# Antibody variants against RimM

The target is ribosome maturation factor RimM from Actinomycetes: MTQVQVGRIGRPHGVRGEVTVTPQTDDPDTRFAAGSVLVTEPAGRGPLTVAGSRRSGGVLVVAFAGVPDRTAAEQLRGTVLTVDSDELPEPTDDDEFYDHQLVGLAVHDEAGELLGQVTGVLHPPAAPVLEVARPDGSEELVPFVRAIVPVVDLAAGRLVVTPPDGMFAR

The starting antibody Fv has a heavy chain (HC) and a light chain (LC), each numbered sequentially: VH: EVQLVESGGGLVQPKGSLKLSCAASGFTFSKHSMNWVRQAPGKGLEWVARIESKSDNYVTYYADSVKDRFTISRDDSQSMLYLQMNNLKTEDTAMYYCVRGFMDYWGQGTSVTVSS VL: DIQMTQSPASLSASVGETVTITCRASGNVRNWVAWFQQKQGKSPQLLVYNTKVLQDGVPSRFSGSGSGTQYSLKINSLQPEDFGSYYCQHAYGTPWTFGGGTKLEIK

This is the structural model for those sequences.
């Protein structure tokens, strides 16, 4: 089994035992999701289970189970976090849509008019964004949120949008 | 129940004019683009013209074969689509269909015959 | 202008067989392809749009596929009501053009 370094613990952040982490992975949101178990170097400091993570001012901040305060967090400074290469996770949330499920869906408005087709999905920090191609070759960027995309019908191969005024007007 | 009912077809001489109408019901007409499609006797389908909805500023498009002779228009208050056909030619002889959007609903058609 | 070359022009098949009709576009139509069925003496009906999305009420034995310049309509387990003419059409930019049609005759 090959241990893959995914980050290094930095300084304590706040008074509730959070720490900064310098990520060394292309997918920090998965690696530092709640419930993730990370091996440590030195081994005696771990393993550590992620209780939660967030970004603060562009810095990854992680809470670990069993690390309740700043004093405990300070003792973790410099710890290298690793995972077994066989434990790199697959997508697991049954209520989420994978990109490949969304690409190719027809995009309709509430009146039933065809507006476009999904050609891609972008993943900015706030929410996914659908890339929707129009028949004239133009593209719309549609936030993938329930207020704008209230219906996704994978079996029918389509979704319904309630776009803000002007979103598809061109 | 979406319904599209064409009218105004008939026999007309070359260089004549004719105006086709299409009465729409069963949907919010003003929210859909509309088309005319024609089919010459024993031949395939030919897209003729398209008019966008109000939200796309009623932009119109025409096949090259009819450009400058035909005018597509709509009256959203009456849910009507129109095709004004001027300077008719024998090759304009066809069944003319009123067609919604990206062609999801078709009328039964109205026949136009251009003959001396 | 993009032209759609549809083949075959005619086809005979028995009930229960599977048939495939193809269209080649003269340029990339970016999956903006639809398929229509026209029974004798009737107006056309939409079967498939955006290459593979079935119109409501169309039996699942119909399916569309393709990308770029090559597209297909497949009819599994032909039924007697499937005979008639079939047309492909692109909706990528104007003018919108139809293929020449395929006449499907059931033996």
């Amino acid at each position: 089994m090959t241990q893959v370094q995914v980050g290094r613990i930095g300084r304590p952040h706040g008074v509730r035992g959070e720490v900064t982490v310098t990520p060394q992975t292309d997918d920090p949101d998965t690696r530092f999701a709640a419930g993730s178990v990370l091996v440590t170097e030195p081994a005696g400091r771990g393993p550590l289970t992620v209780a939660g993570s967030r970004r603060s001012g562009g810095v990854l901040v992680v809470a670990f189970a069993g690390v309740p305060d700043r004093t405990a967090a300070e003792q973790l400074r410099g710890t290298v976090l690793t995972v077994d290469s066989d434990e790199l996770p697959e997508p697991t949330d049954d209520d989420e849509f994978y990109d490949h499920q969304l690409v190719g869906l027809a995009v309709h408005d509430e009146a039933g008019e065809l507006l476009g087709q999904v050609t891609g999905v972008l993943h900015p920090p706030a929410a996914p964004v659908l890339e929707v191609a129009r028949p004239d070759g133009s593209e719309e960027l549609v936030p993938f949120v329930r207020a704008i995309v209230p219906v996704v019908d994978l079996a029918a191969g389509r979704l319904v949008v309630t776009p803000p005024d002007g979103m598809f007007a061109r | 129940e979406v319904q599209l009912v064409e009218s105004g077809g008939g026999l007309v001489q070359p260089k004549g004019s004719l105006k086709l109408s299409c009465a729409a019901s069963g949907f919010t007409f003003s929210k859909h683009s509309m088309n005319w499609v024609r089919q010459a006797p024993g031949k395939g389908l030919e897209w003729v013209a398209r008019i966008e909805s109000k939200s796309d500023n009623y932009v119109t498009y025409y096949a090259d074969s009819v450009k400058d002779r035909f005018t597509i228009s709509r009256d959203d208050s009456q849910s009507m689509l129109y095709l004004q056909m001027n300077n008719l030619k024998t090759e304009d002889t066809a069944m003319y269909y009123c067609v919604r959007g990206f062609m999801d609903y078709w009328g039964q058609g109205t026949s136009v015959t251009v003959s001396s | 202008d993009i032209q759609m070359t549809q083949s075959p022009a005619s086809l005979s098949a028995s009930v229960g067989e599977t048939v495939t009709i193809t269209c080649r576009a003269s340029g990339n139509v970016r999956n903006w392809v639809a398929w229509f069925q026209q029974k004798q003496g009737k107006s056309p009906q939409l079967l498939v749009y955006n290459t593979k999305v079935l119109q409501d009420g169309v039996p699942s034995r119909f399916s569309g596929s393709g990308s770029g310049t090559q597209y297909s309509l497949k009819i599994n387990s032909l039924q007697p009501e499937d005979f008639g003419s079939y047309y492909c059409q692109h909706a990528y930019g104007t003018p919108w053009t139809f293929g020449g049609g395929t006449k499907l005759e059931i033996k």

Every structure and outcome here is a model's prediction of the interface, and none comes from a laboratory measurement.

1. LC N31, in CDR-L1, only grazes target Q117. What does LC N31L do to the starting design, which serves as the baseline? Predicted binding is weaker, and the baseline stays. Leucine also just brushes Q117, while LC N50 now packs against that residue. A polar amide may suit the surroundings of a glutamine better than a hydrocarbon does, but the contacts offer no clear explanation.

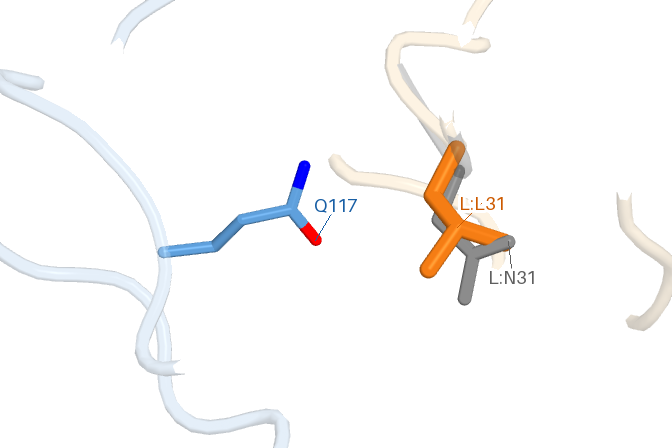
LC N31L beside target Q117, with the old side chain in gray, the new one in orange and the target in blue. Throughout, dashed lines are the polar contacts of just the one model drawn; the text goes by what most predictions agree on, which may be fewer bonds.

2. HC H32, in CDR-H1, rests on target G112 and E113 and hydrogen-bonds to E113 and the A111 backbone. HC M103, in CDR-H3, has no consistent target contact. How do HC H32A and HC M103F fare together? The variant is a far poorer predicted binder, with no reliable placement on the target, and is dropped. Alanine may be too small to cover this target loop, or phenylalanine may disturb CDR-H3. The pair does not separate these possibilities.

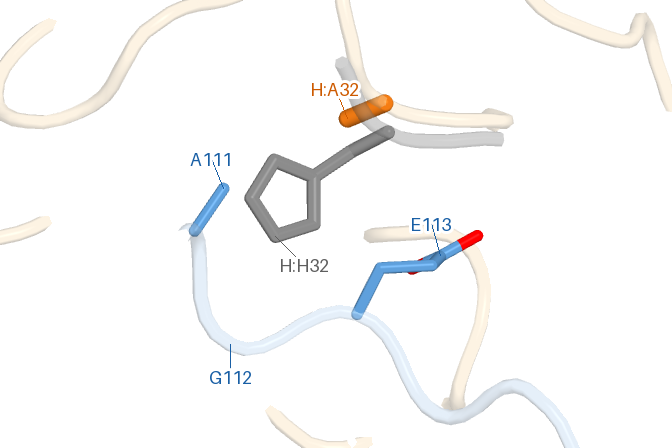
HC H32A near target A111, G112 and E113, with the variant overlaid on the baseline pose.

3. LC R30, in CDR-L1, and LC L54, in CDR-L2, make backbone hydrogen bonds to target Q117 and R158, respectively. What follows from LC R30L with LC L54E? The pair is expected to hurt badly and is not kept. The model finds no convincing binding arrangement. Backbone bonds could in principle survive both replacements, so the cause may be altered loop shape or charge, with neither replacement singled out.

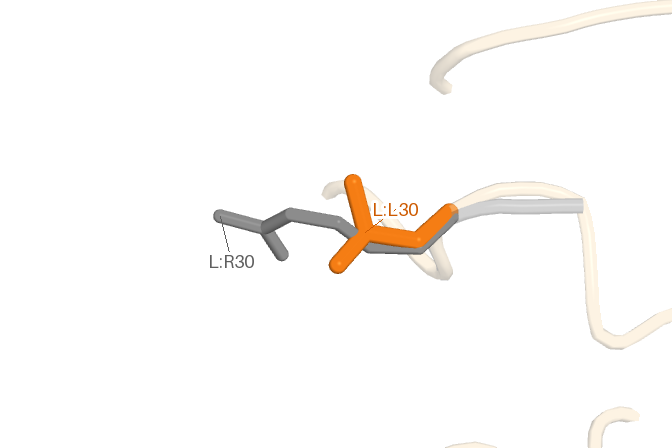
LC R30L, with the variant overlaid on the baseline pose and no target residue near enough to draw.

4. LC N50, in CDR-L2, lightly touches target A106, L114, G116 and Q117. What happens with LC N50R? It is predicted to bind far worse and is set aside. No dependable pose emerges. A long, charged side chain probably fits poorly against this close, uncharged patch.

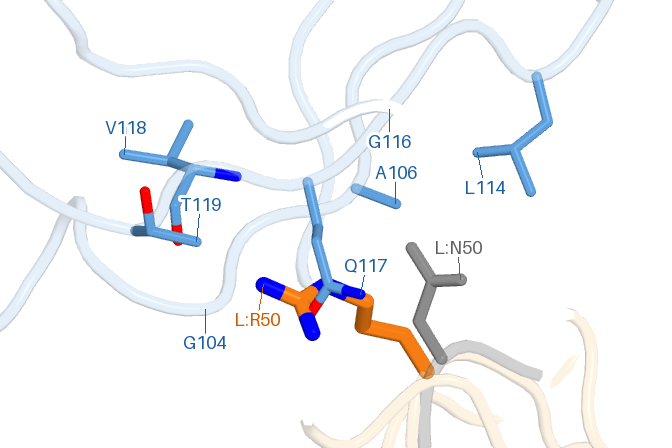
LC N50R overlaid on the baseline pose, among target residues including A106, L114, G116 and Q117.

5. HC K31, in CDR-H1, lies against target A111. How does HC K31M compare with the baseline? Predicted binding is much weaker, the pose becomes uncertain, and lysine stays. Methionine has similar reach but no charge, which suggests that lysine also contributes attraction to the acidic target loop containing E113.

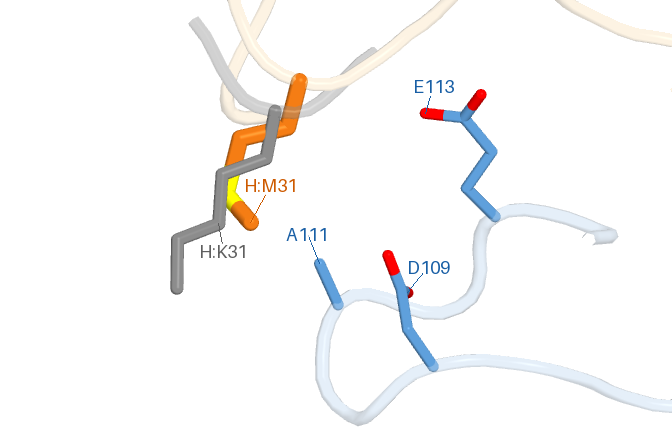
HC K31M with target D109, A111 and E113.

6. LC W32, in CDR-L1, spreads across target L114, G116, Q117, R134 and P135, whereas LC T51, in CDR-L2, makes no lasting contact. What is the effect of LC W32F plus LC T51A? This variant is a poorer predicted binder and is discarded. The antibody adopts another pose, with LC F32 against target R45, Q75 and L76 and LC A51 still out of contact. The smaller ring may hold the original patch less well, though an indirect effect of T51A is also possible.

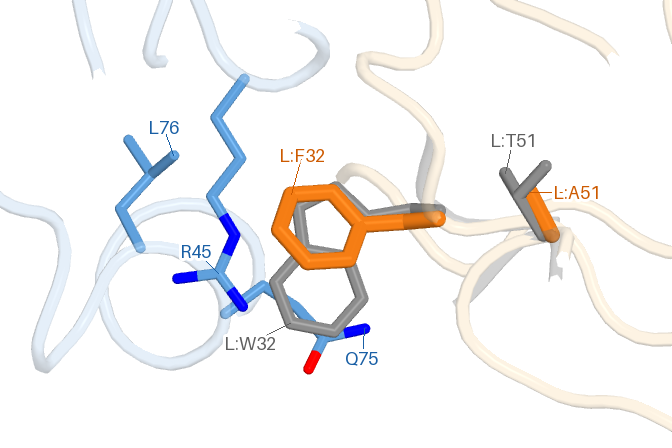
LC W32F and LC T51A with target R45, Q75 and L76, the baseline binder overlaid on the variant's pose.

7. LC Y49, a framework residue, packs against target A106, H108 and L114 and hydrogen-bonds to H108 and R158. What does LC Y49R bring? It is expected to hurt greatly, leaving no trustworthy pose, so tyrosine remains. Arginine lacks the aromatic ring that covers this patch, and its charge may be unwelcome near R158.

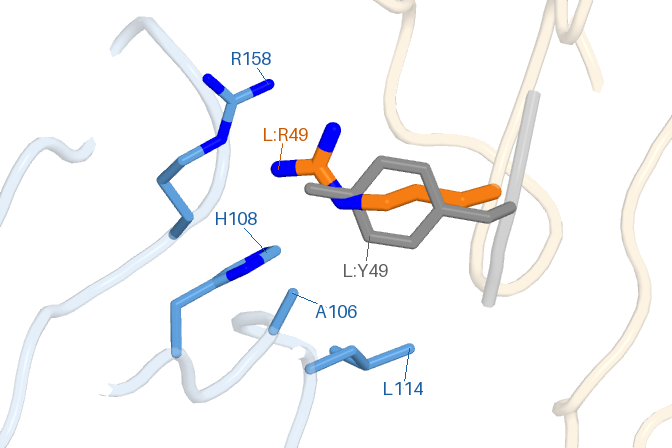
LC Y49R near target A106, H108, L114 and R158, overlaid on the baseline pose.

8. LC D56, in CDR-L2, forms a salt bridge with target R158. How does LC D56F turn out? The variant is predicted to bind much worse and is not carried forward. The model cannot place it with confidence. Phenylalanine has no negative charge to pair with the arginine, so the salt bridge is probably an important anchor.

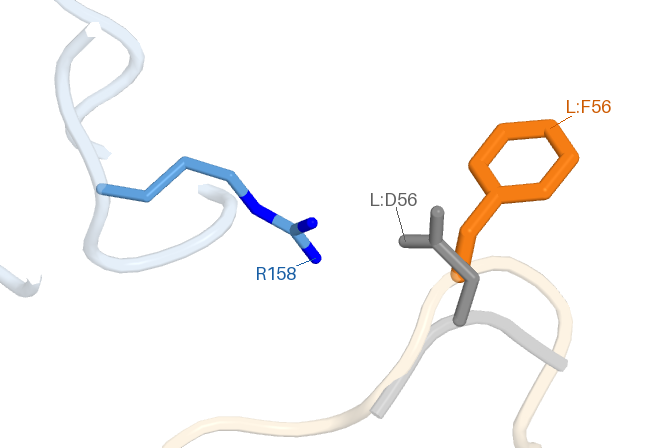
LC D56F beside target R158.

9. LC R30 meets target Q117 through a backbone hydrogen bond. What comes of LC R30K alone? Predicted binding is stronger, and this variant becomes the baseline. Lysine preserves both the positive charge and the backbone bond. The contacts at this position are unchanged and do not explain the gain.

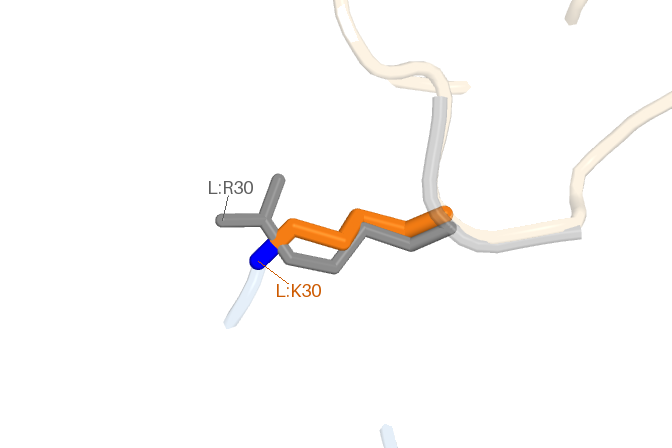
LC R30K, with no target residue close enough to show.

10. In this baseline, HC H32 still packs and hydrogen-bonds along target A111 to E113, and LC N50 rests on target Q117. What do HC H32M and LC N50T do together? The variant is a better predicted binder, and both replacements join LC R30K in the baseline. HC M32 lies along A111, G112 and E113 without histidine's hydrogen bonds, and LC T50 contacts L114 as well as Q117. Elsewhere, HC R50 gains a salt bridge to E113, and LC N31 gains a backbone hydrogen bond to Q117. Flexible methionine and compact threonine may let both chains settle more closely, but neither can be credited alone.

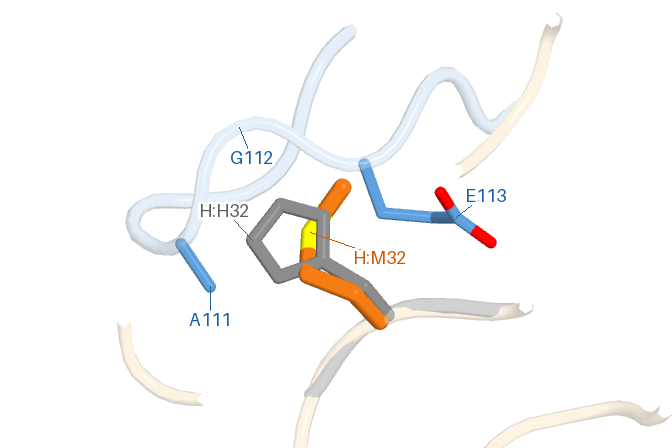
HC H32M with target A111, G112 and E113, the previous binder overlaid on the variant's pose.

11. LC Y49 still covers target A106, H108 and L114, with hydrogen bonds to H108 and R158. Where does LC Y49D lead? Predicted binding is far weaker, no credible pose is found, and the baseline stands. Aspartate might complement R158, but it is probably too short and polar to replace the ring. Both a positive and a negative side chain have now fared poorly here.

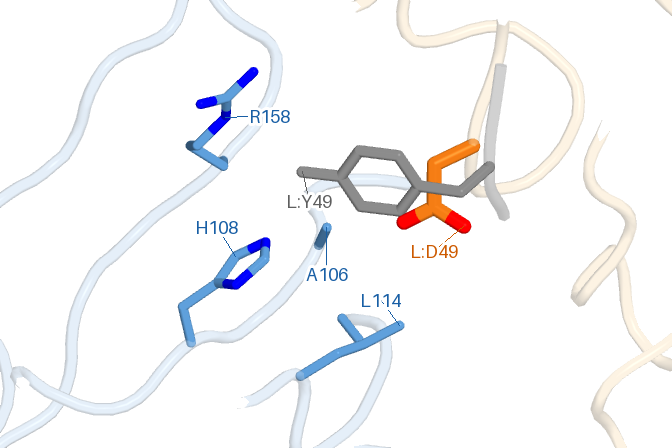
LC Y49D overlaid on the baseline pose near target A106, H108, L114 and R158.

12. With the same tyrosine contacts as the starting point, how does LC Y49T perform? It is predicted to bind worse and is not adopted, though the drop is smaller than with aspartate. Threonine only skims target L114, and LC V53 picks up packing against target A106. Its hydroxyl sits on a short side chain that apparently cannot reach tyrosine's hydrogen-bond partners.

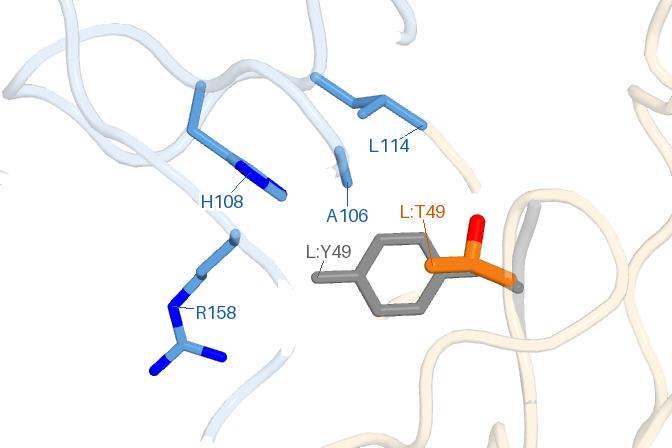
LC Y49T with target A106, H108, L114 and R158.

13. LC Y49H puts a different ring on that patch of target A106, H108, L114 and R158. What is the result? The variant is a much poorer predicted binder, so tyrosine is retained. Histidine packs only against L114, and the backbone hydrogen bonds from LC N31 to target Q117 and from LC L54 to R158 disappear. Taken together, the replacements at this position suggest a need for tyrosine's combination of ring size and a far-reaching hydroxyl.

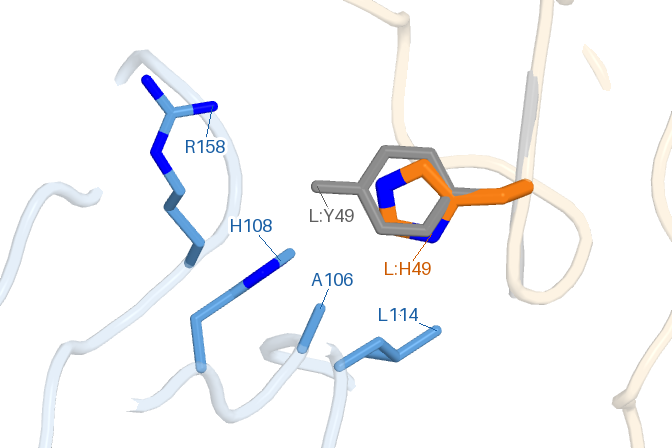
LC Y49H with target A106, H108, L114 and R158.

14. HC E52, in CDR-H2, forms a salt bridge with target R170 and sits close to the like-charged target E113. What does HC E52P change? It is expected to help, and it enters the baseline. Proline makes no persistent target contact. Relief of the repulsion with E113 probably outweighs the lost salt bridge, although proline may also influence the loop's shape.

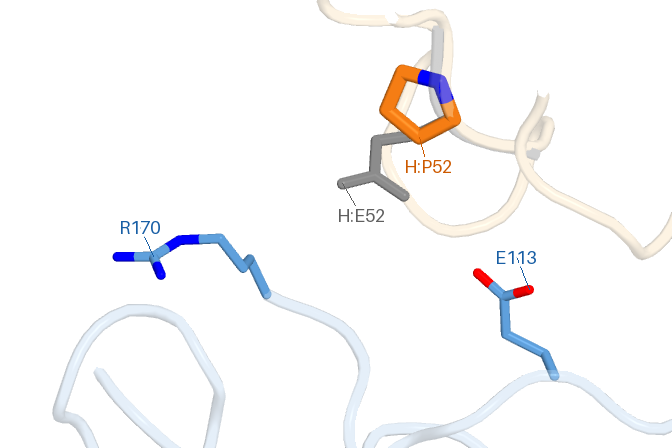
HC E52P with target E113 and R170.

15. LC N31 makes a backbone hydrogen bond to target Q117, while LC W32 covers target L114, G116, Q117, R134 and P135. How do LC N31R and LC W32Y fare as a pair? They are predicted to bind far worse, with no well-defined pose, and neither is kept. Tyrosine may cover too little of the patch, as phenylalanine may have in variant 6. Arginine could also crowd Q117, so the cause remains unresolved.

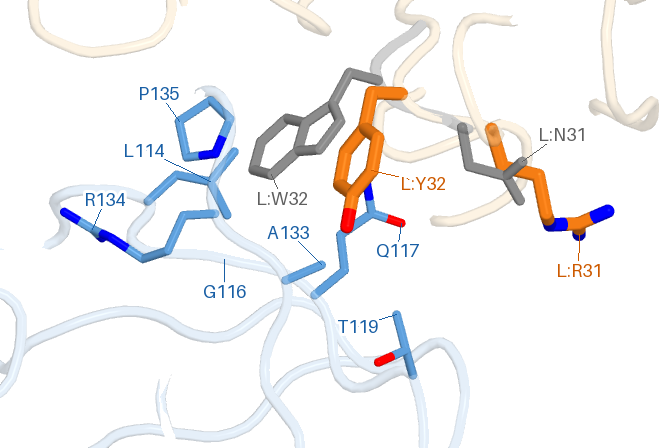
LC W32Y and LC N31R overlaid on the baseline pose, near target residues including L114, Q117, R134 and P135.

16. HC S33, in CDR-H1, hydrogen-bonds to target E113. What happens with HC S33D? Predicted binding is weaker, and serine stays. Aspartate gains a salt bridge to target R170, and LC K52 now touches target G104, but the new carboxylate presses against E113. As in variant 14, avoiding a like charge beside E113 seems to matter more than pairing with R170.

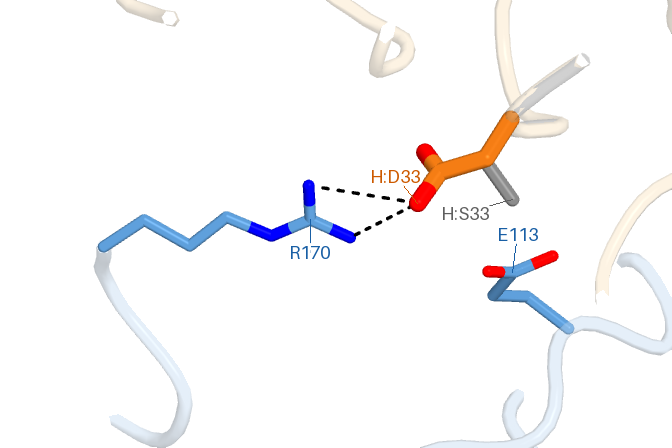
HC S33D with target E113 and R170.

The best design is variant 14, which carries HC H32M, HC E52P, LC R30K and LC N50T. It has a confidently modelled interface and is predicted to bind far better than the start.

Its sequences are: VH: EVQLVESGGGLVQPKGSLKLSCAASGFTFSKMSMNWVRQAPGKGLEWVARIPSKSDNYVTYYADSVKDRFTISRDDSQSMLYLQMNNLKTEDTAMYYCVRGFMDYWGQGTSVTVSS VL: DIQMTQSPASLSASVGETVTITCRASGNVKNWVAWFQQKQGKSPQLLVYTTKVLQDGVPSRFSGSGSGTQYSLKINSLQPEDFGSYYCQHAYGTPWTFGGGTKLEIK

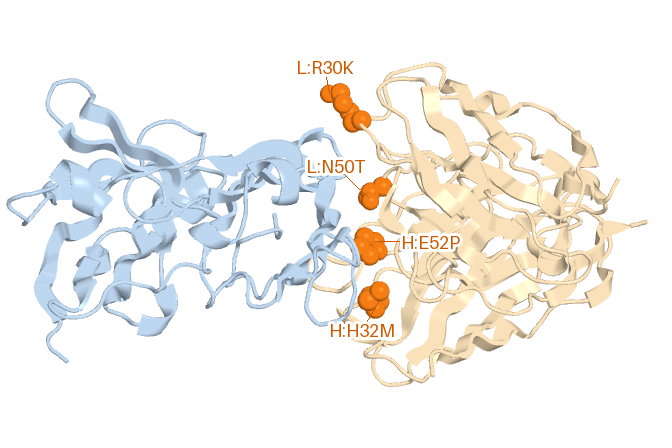
The final complex, with the target in pale blue, the binder in pale orange and the side chains that differ from the start as orange spheres.

Along the target's A111 to E113 loop, the predictions favor a positive residue at HC 31, a side chain long enough to pack at HC 32, a neutral hydrogen-bond partner at HC 33 and a salt bridge from HC R50. They disfavor acidic residues at HC 33 and HC 52, even when these pair with target R170.

On the neighboring surface, the predictions favor large aromatic side chains. LC Y49 covers target A106, H108 and L114, and outperforms every replacement tried. LC W32 spans L114, G116, Q117, R134 and P135, though its replacements appear only in pairs. HC F102 and LC Y92 add packing around P135, and LC G93 bonds to its backbone, but these positions are untested.

Around target Q117, the favored arrangement has backbone hydrogen bonds from LC K30 and LC N31, with a compact, neutral residue at LC 50. Target R158 is best met by an acid at LC 56. The predictions argue against leucine at LC 31, arginine at LC 50, shrinking the central rings and removing the charge from HC 31 or LC 56.